# Designing a minibinder against a Rhodospirillales PAS domain protein

The target was a PAS domain-containing protein from Rhodospirillales.

Target sequence: MFDPKKLKSVKNFELYQYWNQQKGDKLMPARADLDPADLGHLLPNILIHEVQAEPLDFRYRLVGSEIVRHISQNPTGTWMSQIPHQKKPSKLWGFLEDAVMNKQPVIANPPYLGQYKEFKFIEDIILPLSADGKNVNMLFIGVDFLKDHSKLH

Starting minibinder: MKKISKKAIEKQIEKYKKAFDAQLRRLDLEGEEKEEIRERLYEKFKEEFEKRLKKEKIKNPEEIPYYTALWIIDKIIDEEEKKR

Computed backbone of the complex, before any changes:
């Protein structure tokens, strides 16, 4: 069961709160319910995936500048099935699949493989979106790069 | 009172042309159809960008975050892709 109190990132908690607010009474918000003007300082840390249902796959649609800075490339337009360390089976793939199948937020902690040594881990908040209210068609993701601070709870 | 210059908007929009053309490739278009659709969608992007400036009460087009411009482009291309 998803528990927002387990989020360690202030930015990811803010993004979750926005997602929850924008969904209102629906199970999940649509992309049309989201507006980048509301997101301000969160924008550099936001990643959006397109979800292909059959076969399941994820395409990078929008990648925030802070994410690009950490991974030293912009994967926009690339399908995750074509990325050796992200394709099935990977921990990251499993987290995204969980969000799609359960239609619920997922907190993910993939290993940090970026270029900056002072960062120890990544926290993702994976927030499903649905255009039809039933099927997840996009994933709205906050990506925060965290240093080794146990007090960030 | 002086309004936002159409030339200033077009100057800023040109900075996104590479990102726009990259996204246009999602439609897998060729020949004369590609050019016709490119022109139509680029004009739609200009319109939506201008509406965004008004909605956010931004007077200088350069103040629109790059991510927001990409969001607009992606949405326009997505809508066209779904028609096809």
């Amino acid at each position: 069961m998803f528990d927002p109190k387990k989020l360690k990132s202030v930015k990811n908690f803010e993004l979750y709160q926005y997602w929850n607010q924008q969904k209102g009474d629906k199970l999940m918000p649509a992309r049309a319910d989201l507006d980048p003007a509301d997101l301000g300082h969160l924008l550099p840390n936001i990643l959006i995936h397109e979800v292909q249902a059959e076969p399941l796959d994820f395409r990078y649609r929008l990648v925030g500048s802070e994410i690009v800075r950490h991974i030293s490339q912009n994967p926009t337009g690339t399908w995750m099935s074509q990325i050796p360390h992200q394709k099935k089976p990977s921990k990251l793939w499993g987290f995204l699949e969980d969000a799609v199948m359960n239609k619920q937020p997922v907190i993910a902690n993939p290993p940090y493989l970026g270029q900056y040594k002072e960062f120890k881990f990544i926290e993702d908040i994976i927030l499903p979106l649905s255009a039809d209210g039933k099927n997840v068609n996009m994933l709205f993701i906050g990506v925060d790069f965290l240093k080794d601070h146990s007090k960030l709870h | 009172m002086k309004k936002i210059s159409k030339k200033a908007i077009e100057k800023q929009i040109e900075k996104y042309k590479k990102a726009f053309d990259a996204q246009l490739r999602r439609l897998d278009l060729e020949g004369e159809e590609k050019e016709e659709i490119r022109e139509r969608l680029y004009e739609k992007f200009k319109e939506e960008f201008e509406k965004r400036l008004k909605k956010e009460k931004i007077k200088n087009p350069e103040e629109i975050p790059y991510y927001t411009a990409l969001w607009i482009i992606d949405k326009i291309i997505d809508e066209e892709e779904k028609k096809r």

Every structure and outcome here was computed, and none was measured in an experiment.

## Salt bridges and the start of helix 3

The first step combined binder Arg52 to Leu with Asp78 to Ile and was predicted to be strongly deleterious. Arg52, in helix 2, had formed a salt bridge with target Asp35, and Asp78, in helix 3, with target Arg61. The mutant could not be placed reliably on the target. Losing these charge pairs was the likely cause, though neither mutation could be singled out.

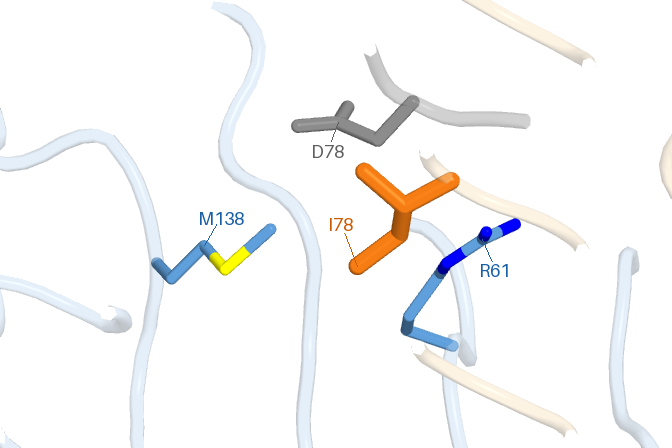
Binder Asp78 to Ile, with the old side chain in gray, the new one in orange, and target Arg61 and Met138 in blue. These views use one predicted model apiece and draw its polar contacts as dashes; the text counts only contacts that most of the models share.

Tyr67 to Glu, near the start of binder helix 3, was predicted to be beneficial. The tyrosine had lain against target Leu43, Ile46, Leu62 and Gly64 and hydrogen-bonded to the Ile46 backbone. Glutamate instead touched target Leu43, Pro44 and Gly64 and hydrogen-bonded to the backbone and side chain of Ser65, while binder Leu70 gained contact with target Leu62. A carboxylate readily accepts hydrogen bonds from amides and hydroxyls, which may explain the gain. This design became the parent sequence for subsequent steps.

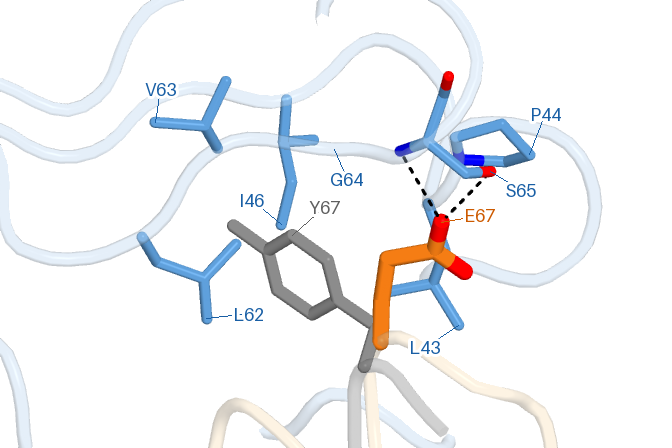
Binder Tyr67 to Glu among target Leu43, Pro44, Ile46, Leu62, Gly64 and Ser65.

In binder helix 1, Glu10 to Lys was predicted to be neutral. Neither side chain made lasting contact with the target, and the mutation was not kept.

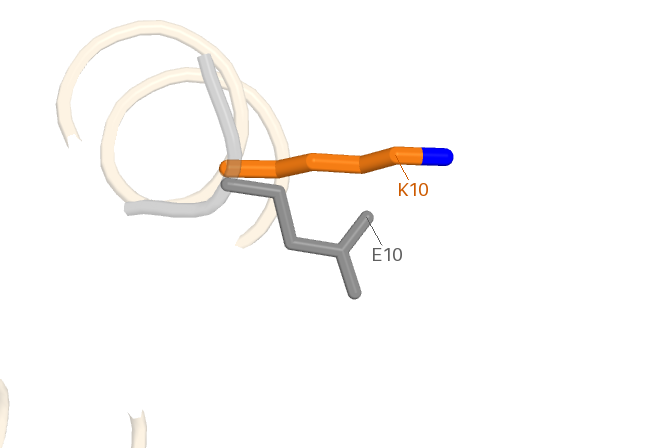
Binder Glu10 to Lys, with no target residue close enough to draw.

Next came Asp74 to Asn in binder helix 3, predicted to be very harmful. The aspartate had formed salt bridges with target Arg31 and Arg61, whereas asparagine offered hydrogen bonds to Arg31 and the Arg61 backbone. Binder Asp78 picked up a bridge to target Arg31, but binder Glu67, Leu70 and Asp78 all lost some packing. Since asparagine is nearly the same shape as aspartate, the missing charge was the probable cause.

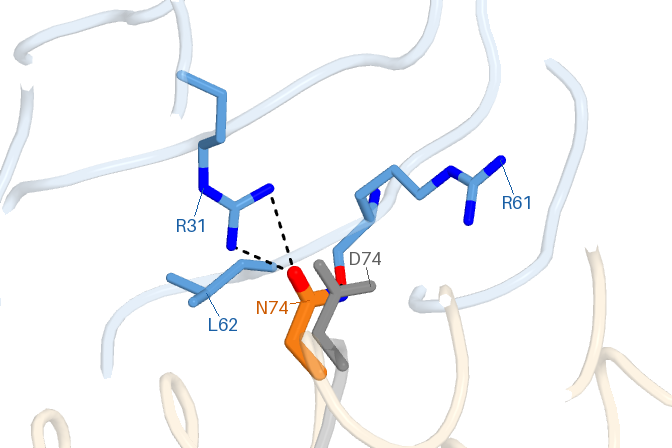
Binder Asp74 to Asn beside target Arg31, Arg61 and Leu62.

## The target's strands and nonpolar patch

Together, binder Arg26 to Glu in helix 1 and Glu56 to Ile in helix 2 were predicted to be strongly deleterious. Arg26 had rested against target Arg61, despite the positive charges there and on Arg59. Glu56 had touched target Ala37, close to the acidic Asp35. The mutations removed these like-charge pairings, but Glu26 shifted to target Gly77 and Ile56 found no stable partner. Binder Gln23 also lost its hydrogen bond to the target Arg61 backbone, and binder Trp71 its packing with target Arg31. The lost contacts apparently outweighed any relief from repulsion.

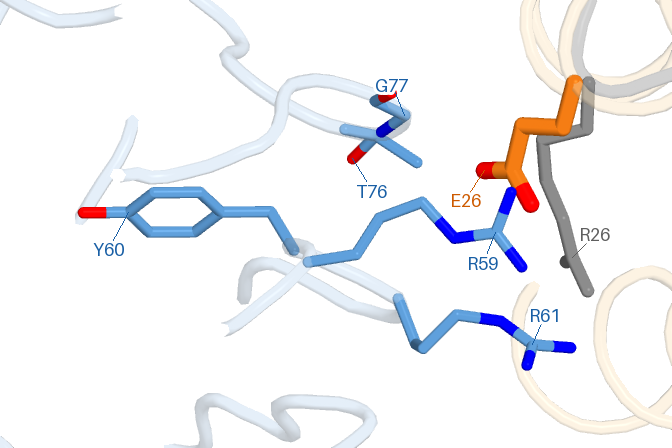
Binder Arg26 to Glu near target Arg59, Arg61, Thr76 and Gly77.

A step pairing Glu67 to Tyr with Trp71 to Glu, both in binder helix 3, was predicted to be severely harmful. Trp71 had covered a largely nonpolar target patch formed by Leu34, Pro36, Leu39, Ile48 and Leu62, along with Arg31. The mutant gave no dependable model of the complex. Because the starting design had docked with Tyr67, suspicion fell mainly on replacing the large indole ring with a charged group.

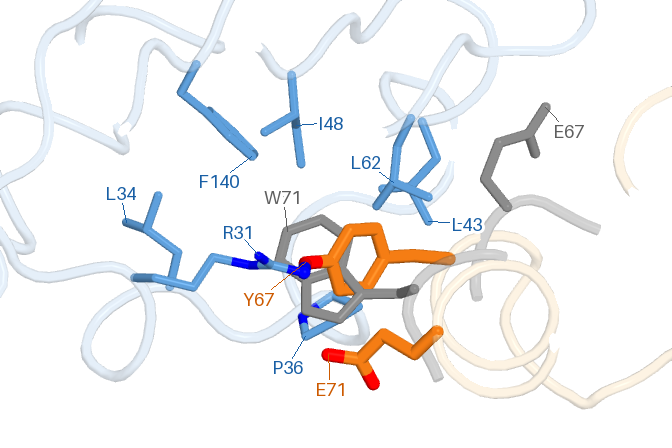
Binder Glu67 to Tyr and Trp71 to Glu, with target Arg31, Leu34, Pro36, Leu43, Ile48 and Leu62.

At the same binder positions, Glu67 to Val with Trp71 to His was predicted to be highly deleterious. Again the binding mode was uncertain. Valine cannot reproduce glutamate's hydrogen bonds to target Ser65, and histidine, though aromatic, is smaller and more polar than tryptophan. Either could have contributed.

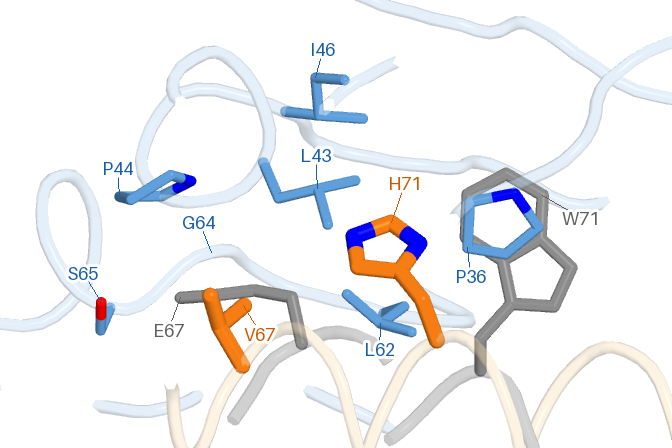
Binder Trp71 to His and Glu67 to Val, with target Pro36, Leu43, Leu62 and Ser65.

Binder Arg26 to Tyr, made alone, was predicted to be harmful. Like the earlier glutamate, tyrosine left target Arg61 for Gly77. Once more binder Gln23 lost its hydrogen bond and Trp71 its contact with target Arg31. New contacts from binder Trp71 to target Phe140 and from binder Glu81 to target Arg61 did not compensate. Both replacements suggested that Arg26 helped seat helix 1, which is plausible because arginines can stack despite their shared charge.

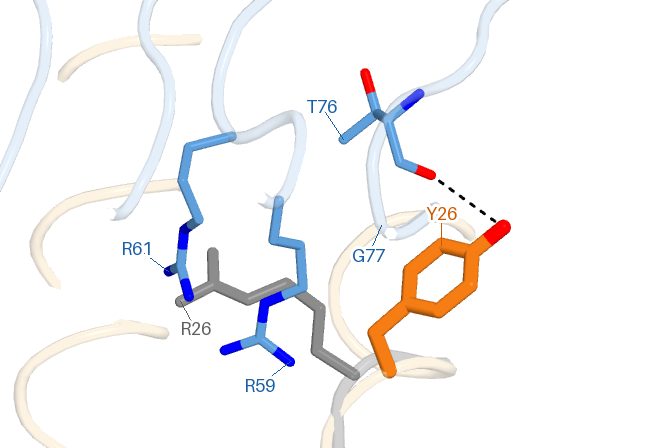
Binder Arg26 to Tyr near target Arg59, Arg61, Thr76 and Gly77.

The charge reversal Glu43 to Lys, in binder helix 2, was predicted to be harmless. This position had no persistent target partner before or after, and the parent sequence stayed as it was.

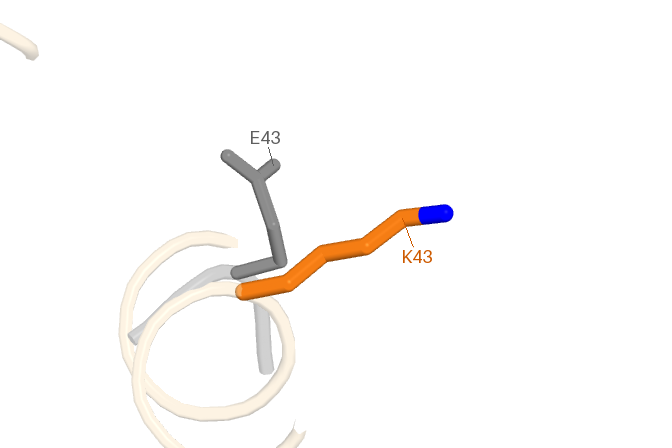
Binder Glu43 to Lys, with no target residue within drawing range.

## Along the face of helix 3

Binder Asp78 to Glu was predicted to be neutral. The longer acid kept the salt bridge to target Arg61, although it no longer packed against that residue. Binder Trp71 also lost its contact with target Arg31, suggesting that this loss alone had not explained the results at position 26. The parent sequence retained Asp78.

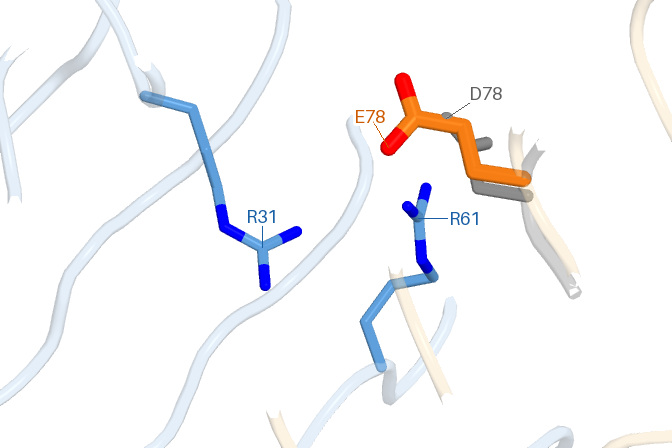
Binder Asp78 to Glu beside target Arg31 and Arg61.

When binder Leu70 to Val was combined with Asp74 to Trp, the result was predicted to be strongly deleterious. Valine still touched target Leu62, as leucine had. Trp74 lay against target Arg31, Ile48 and Met138, but gave up the aspartate's salt bridges, and binder Gln23, Glu56 and Trp71 each lost some packing. As with Asn74, a new bridge from binder Asp78 to target Arg31 was no rescue. The parallel pointed to the charge at position 74, without clearing the valine.

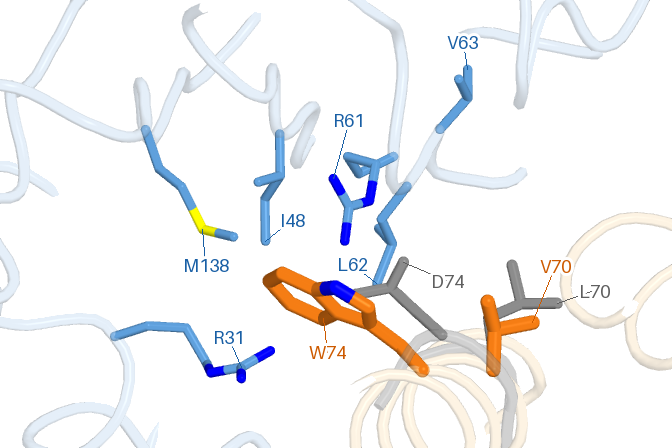
Binder Asp74 to Trp and Leu70 to Val, with target Arg31, Ile48, Arg61, Leu62 and Met138.

On its own, binder Trp71 to Asp was predicted to be very harmful. With the ring gone from the target's nonpolar patch, no convincing complex emerged. This step isolated position 71 and agreed with the double mutants carrying glutamate or histidine there. The patch probably needed a broad hydrophobic side chain, whereas aspartate covers little surface and is costly to remove from water.

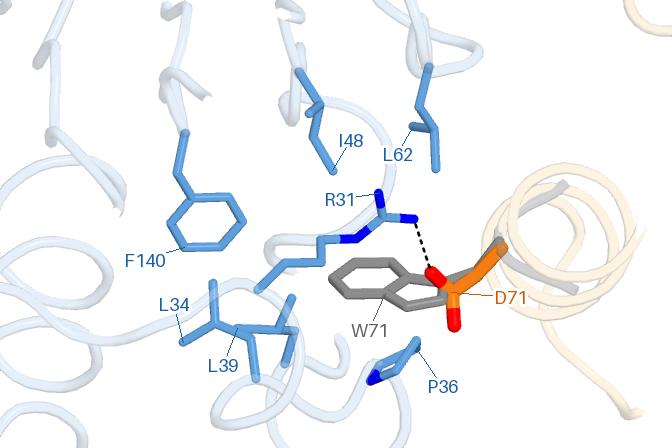
Binder Trp71 to Asp among target Arg31, Leu34, Pro36, Leu39, Ile48, Leu62 and Phe140.

The following step, binder Asp78 to Met, was predicted to be deleterious. Methionine traded the salt bridge with target Arg61 for contact with target Met138, and binder Arg26 lost its packing against Arg61 too. Taken with the tolerated glutamate and the isoleucine of the first step, this suggested that charge mattered more than exact length at position 78.

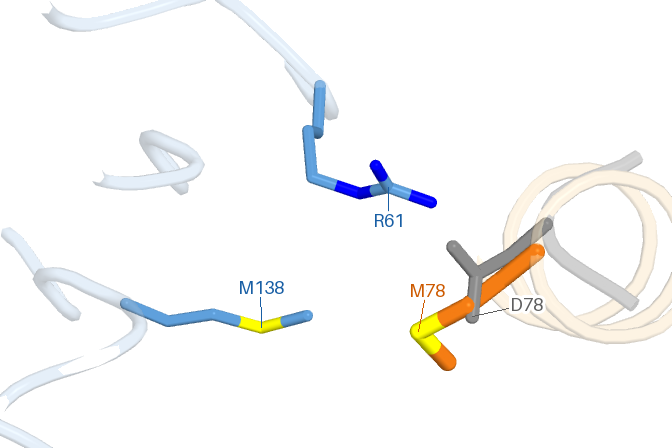
Binder Asp78 to Met beside target Arg61 and Met138.

## The edges of the interface

Binder Ala22 to Leu in helix 1, together with Lys75 to Glu in helix 3, was predicted to be helpful. Neither original residue had consistently reached the target. Leu22 now packed against target Asn74 and Thr76, while Glu75 only grazed target Arg31. The leucine's added surface was the more visible change, but an acid near the target's arginines could also have helped, and no variant separated them. Both mutations joined Glu67 in the new parent sequence.

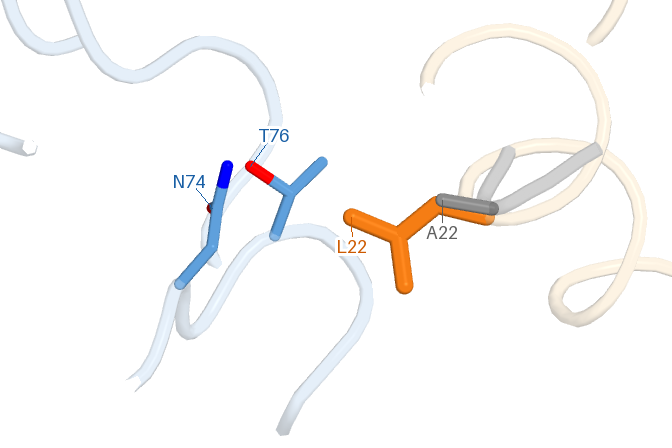
Binder Ala22 to Leu beside target Asn74 and Thr76.

Back in binder helix 3, Glu67 to Trp with Thr68 to Tyr was predicted to be highly deleterious. Trp67 contacted target Leu43, Ile46, Leu62 and Gly64, much as the original tyrosine had, and hydrogen-bonded to the Leu43 backbone instead of Ser65. Tyr68 kept threonine's contact with target Pro36 and added Ala37. However, binder Arg52 lost target Asp35 and Pro36, and binder Leu70 lost target Leu62. The bulky rings may have made their contacts at the expense of neighboring ones.

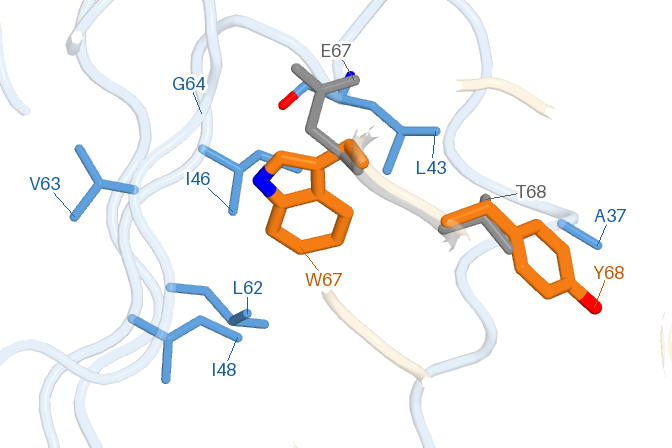
Binder Glu67 to Trp and Thr68 to Tyr, with target Ala37, Leu43, Ile46, Leu62 and Gly64.

Lys59 to Glu, in a binder loop, was predicted to be harmless. Neither residue engaged the target steadily, and the mutation was not carried forward.

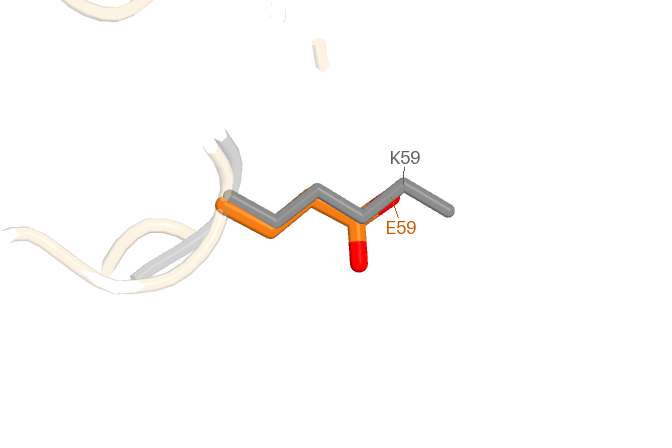
Binder Lys59 to Glu, with no target residue near enough to show.

Binder Gln23 to Tyr in helix 1, paired with Glu67 to Lys, was predicted to be severely harmful. Gln23 had hydrogen-bonded to the target Arg61 backbone and touched Thr76, while Glu67 had engaged target Ser65. The modelled complex was too uncertain for new contacts to be read. Lysine cannot accept hydrogen bonds as a carboxylate does, and tyrosine may have fitted poorly in glutamine's place, but their effects could not be separated.

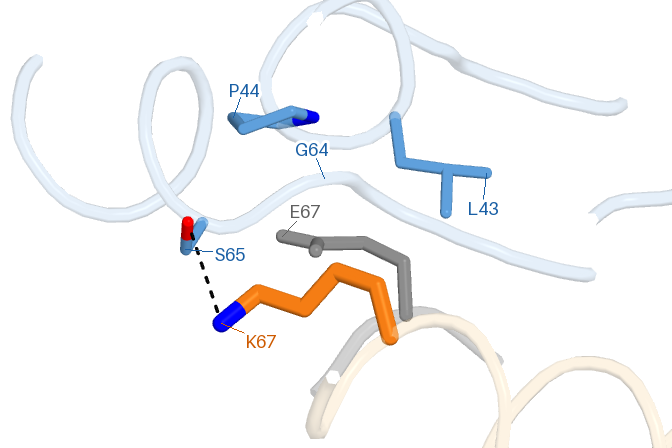
Binder Glu67 to Lys near target Leu43, Pro44, Gly64 and Ser65.

## The interface as a whole

The best design carried Ala22 to Leu, Tyr67 to Glu and Lys75 to Glu. Together these were predicted to be strongly beneficial relative to the start, and the interface was modelled with confidence.

Final minibinder: MKKISKKAIEKQIEKYKKAFDLQLRRLDLEGEEKEEIRERLYEKFKEEFEKRLKKEKIKNPEEIPYETALWIIDEIIDEEEKKR

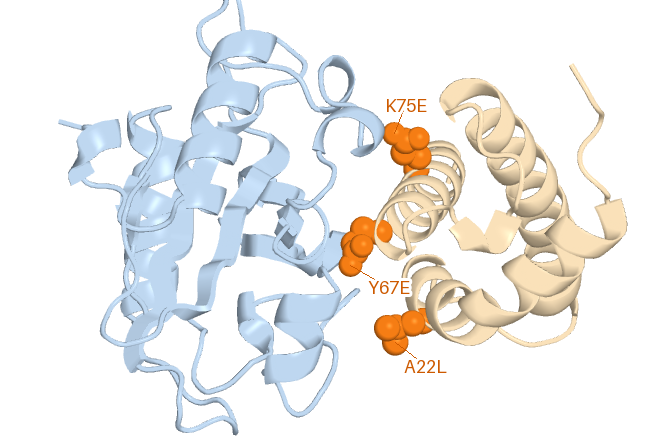
The final complex, with the target in pale blue, the binder in pale orange and the side chains that differ from the start as orange spheres.

The predictions favored a large hydrophobic side chain, binder Trp71, on the patch around target Pro36, Ile48 and Leu62, with acids on either side of it. Binder Glu67 hydrogen-bonded to target Ser65, binder Asp74 bridged target Arg31 and Arg61, and either Asp or Glu served at binder position 78. Binder Arg52 and Lys55 paired with target Asp35, and binder Glu81 with target Arg59, though none was tested alone. In helix 1, the favored design kept Gln23 and Arg26 against target Arg61 and added Leu22, whose benefit was seen only alongside Glu75.

The predictions argued against smaller polar residues at binder position 71, uncharged ones at 74 or 78, paired bulky rings at 67 and 68, and replacing Arg26 merely because it faced like charges. Charge reversals away from the interface made little predicted difference.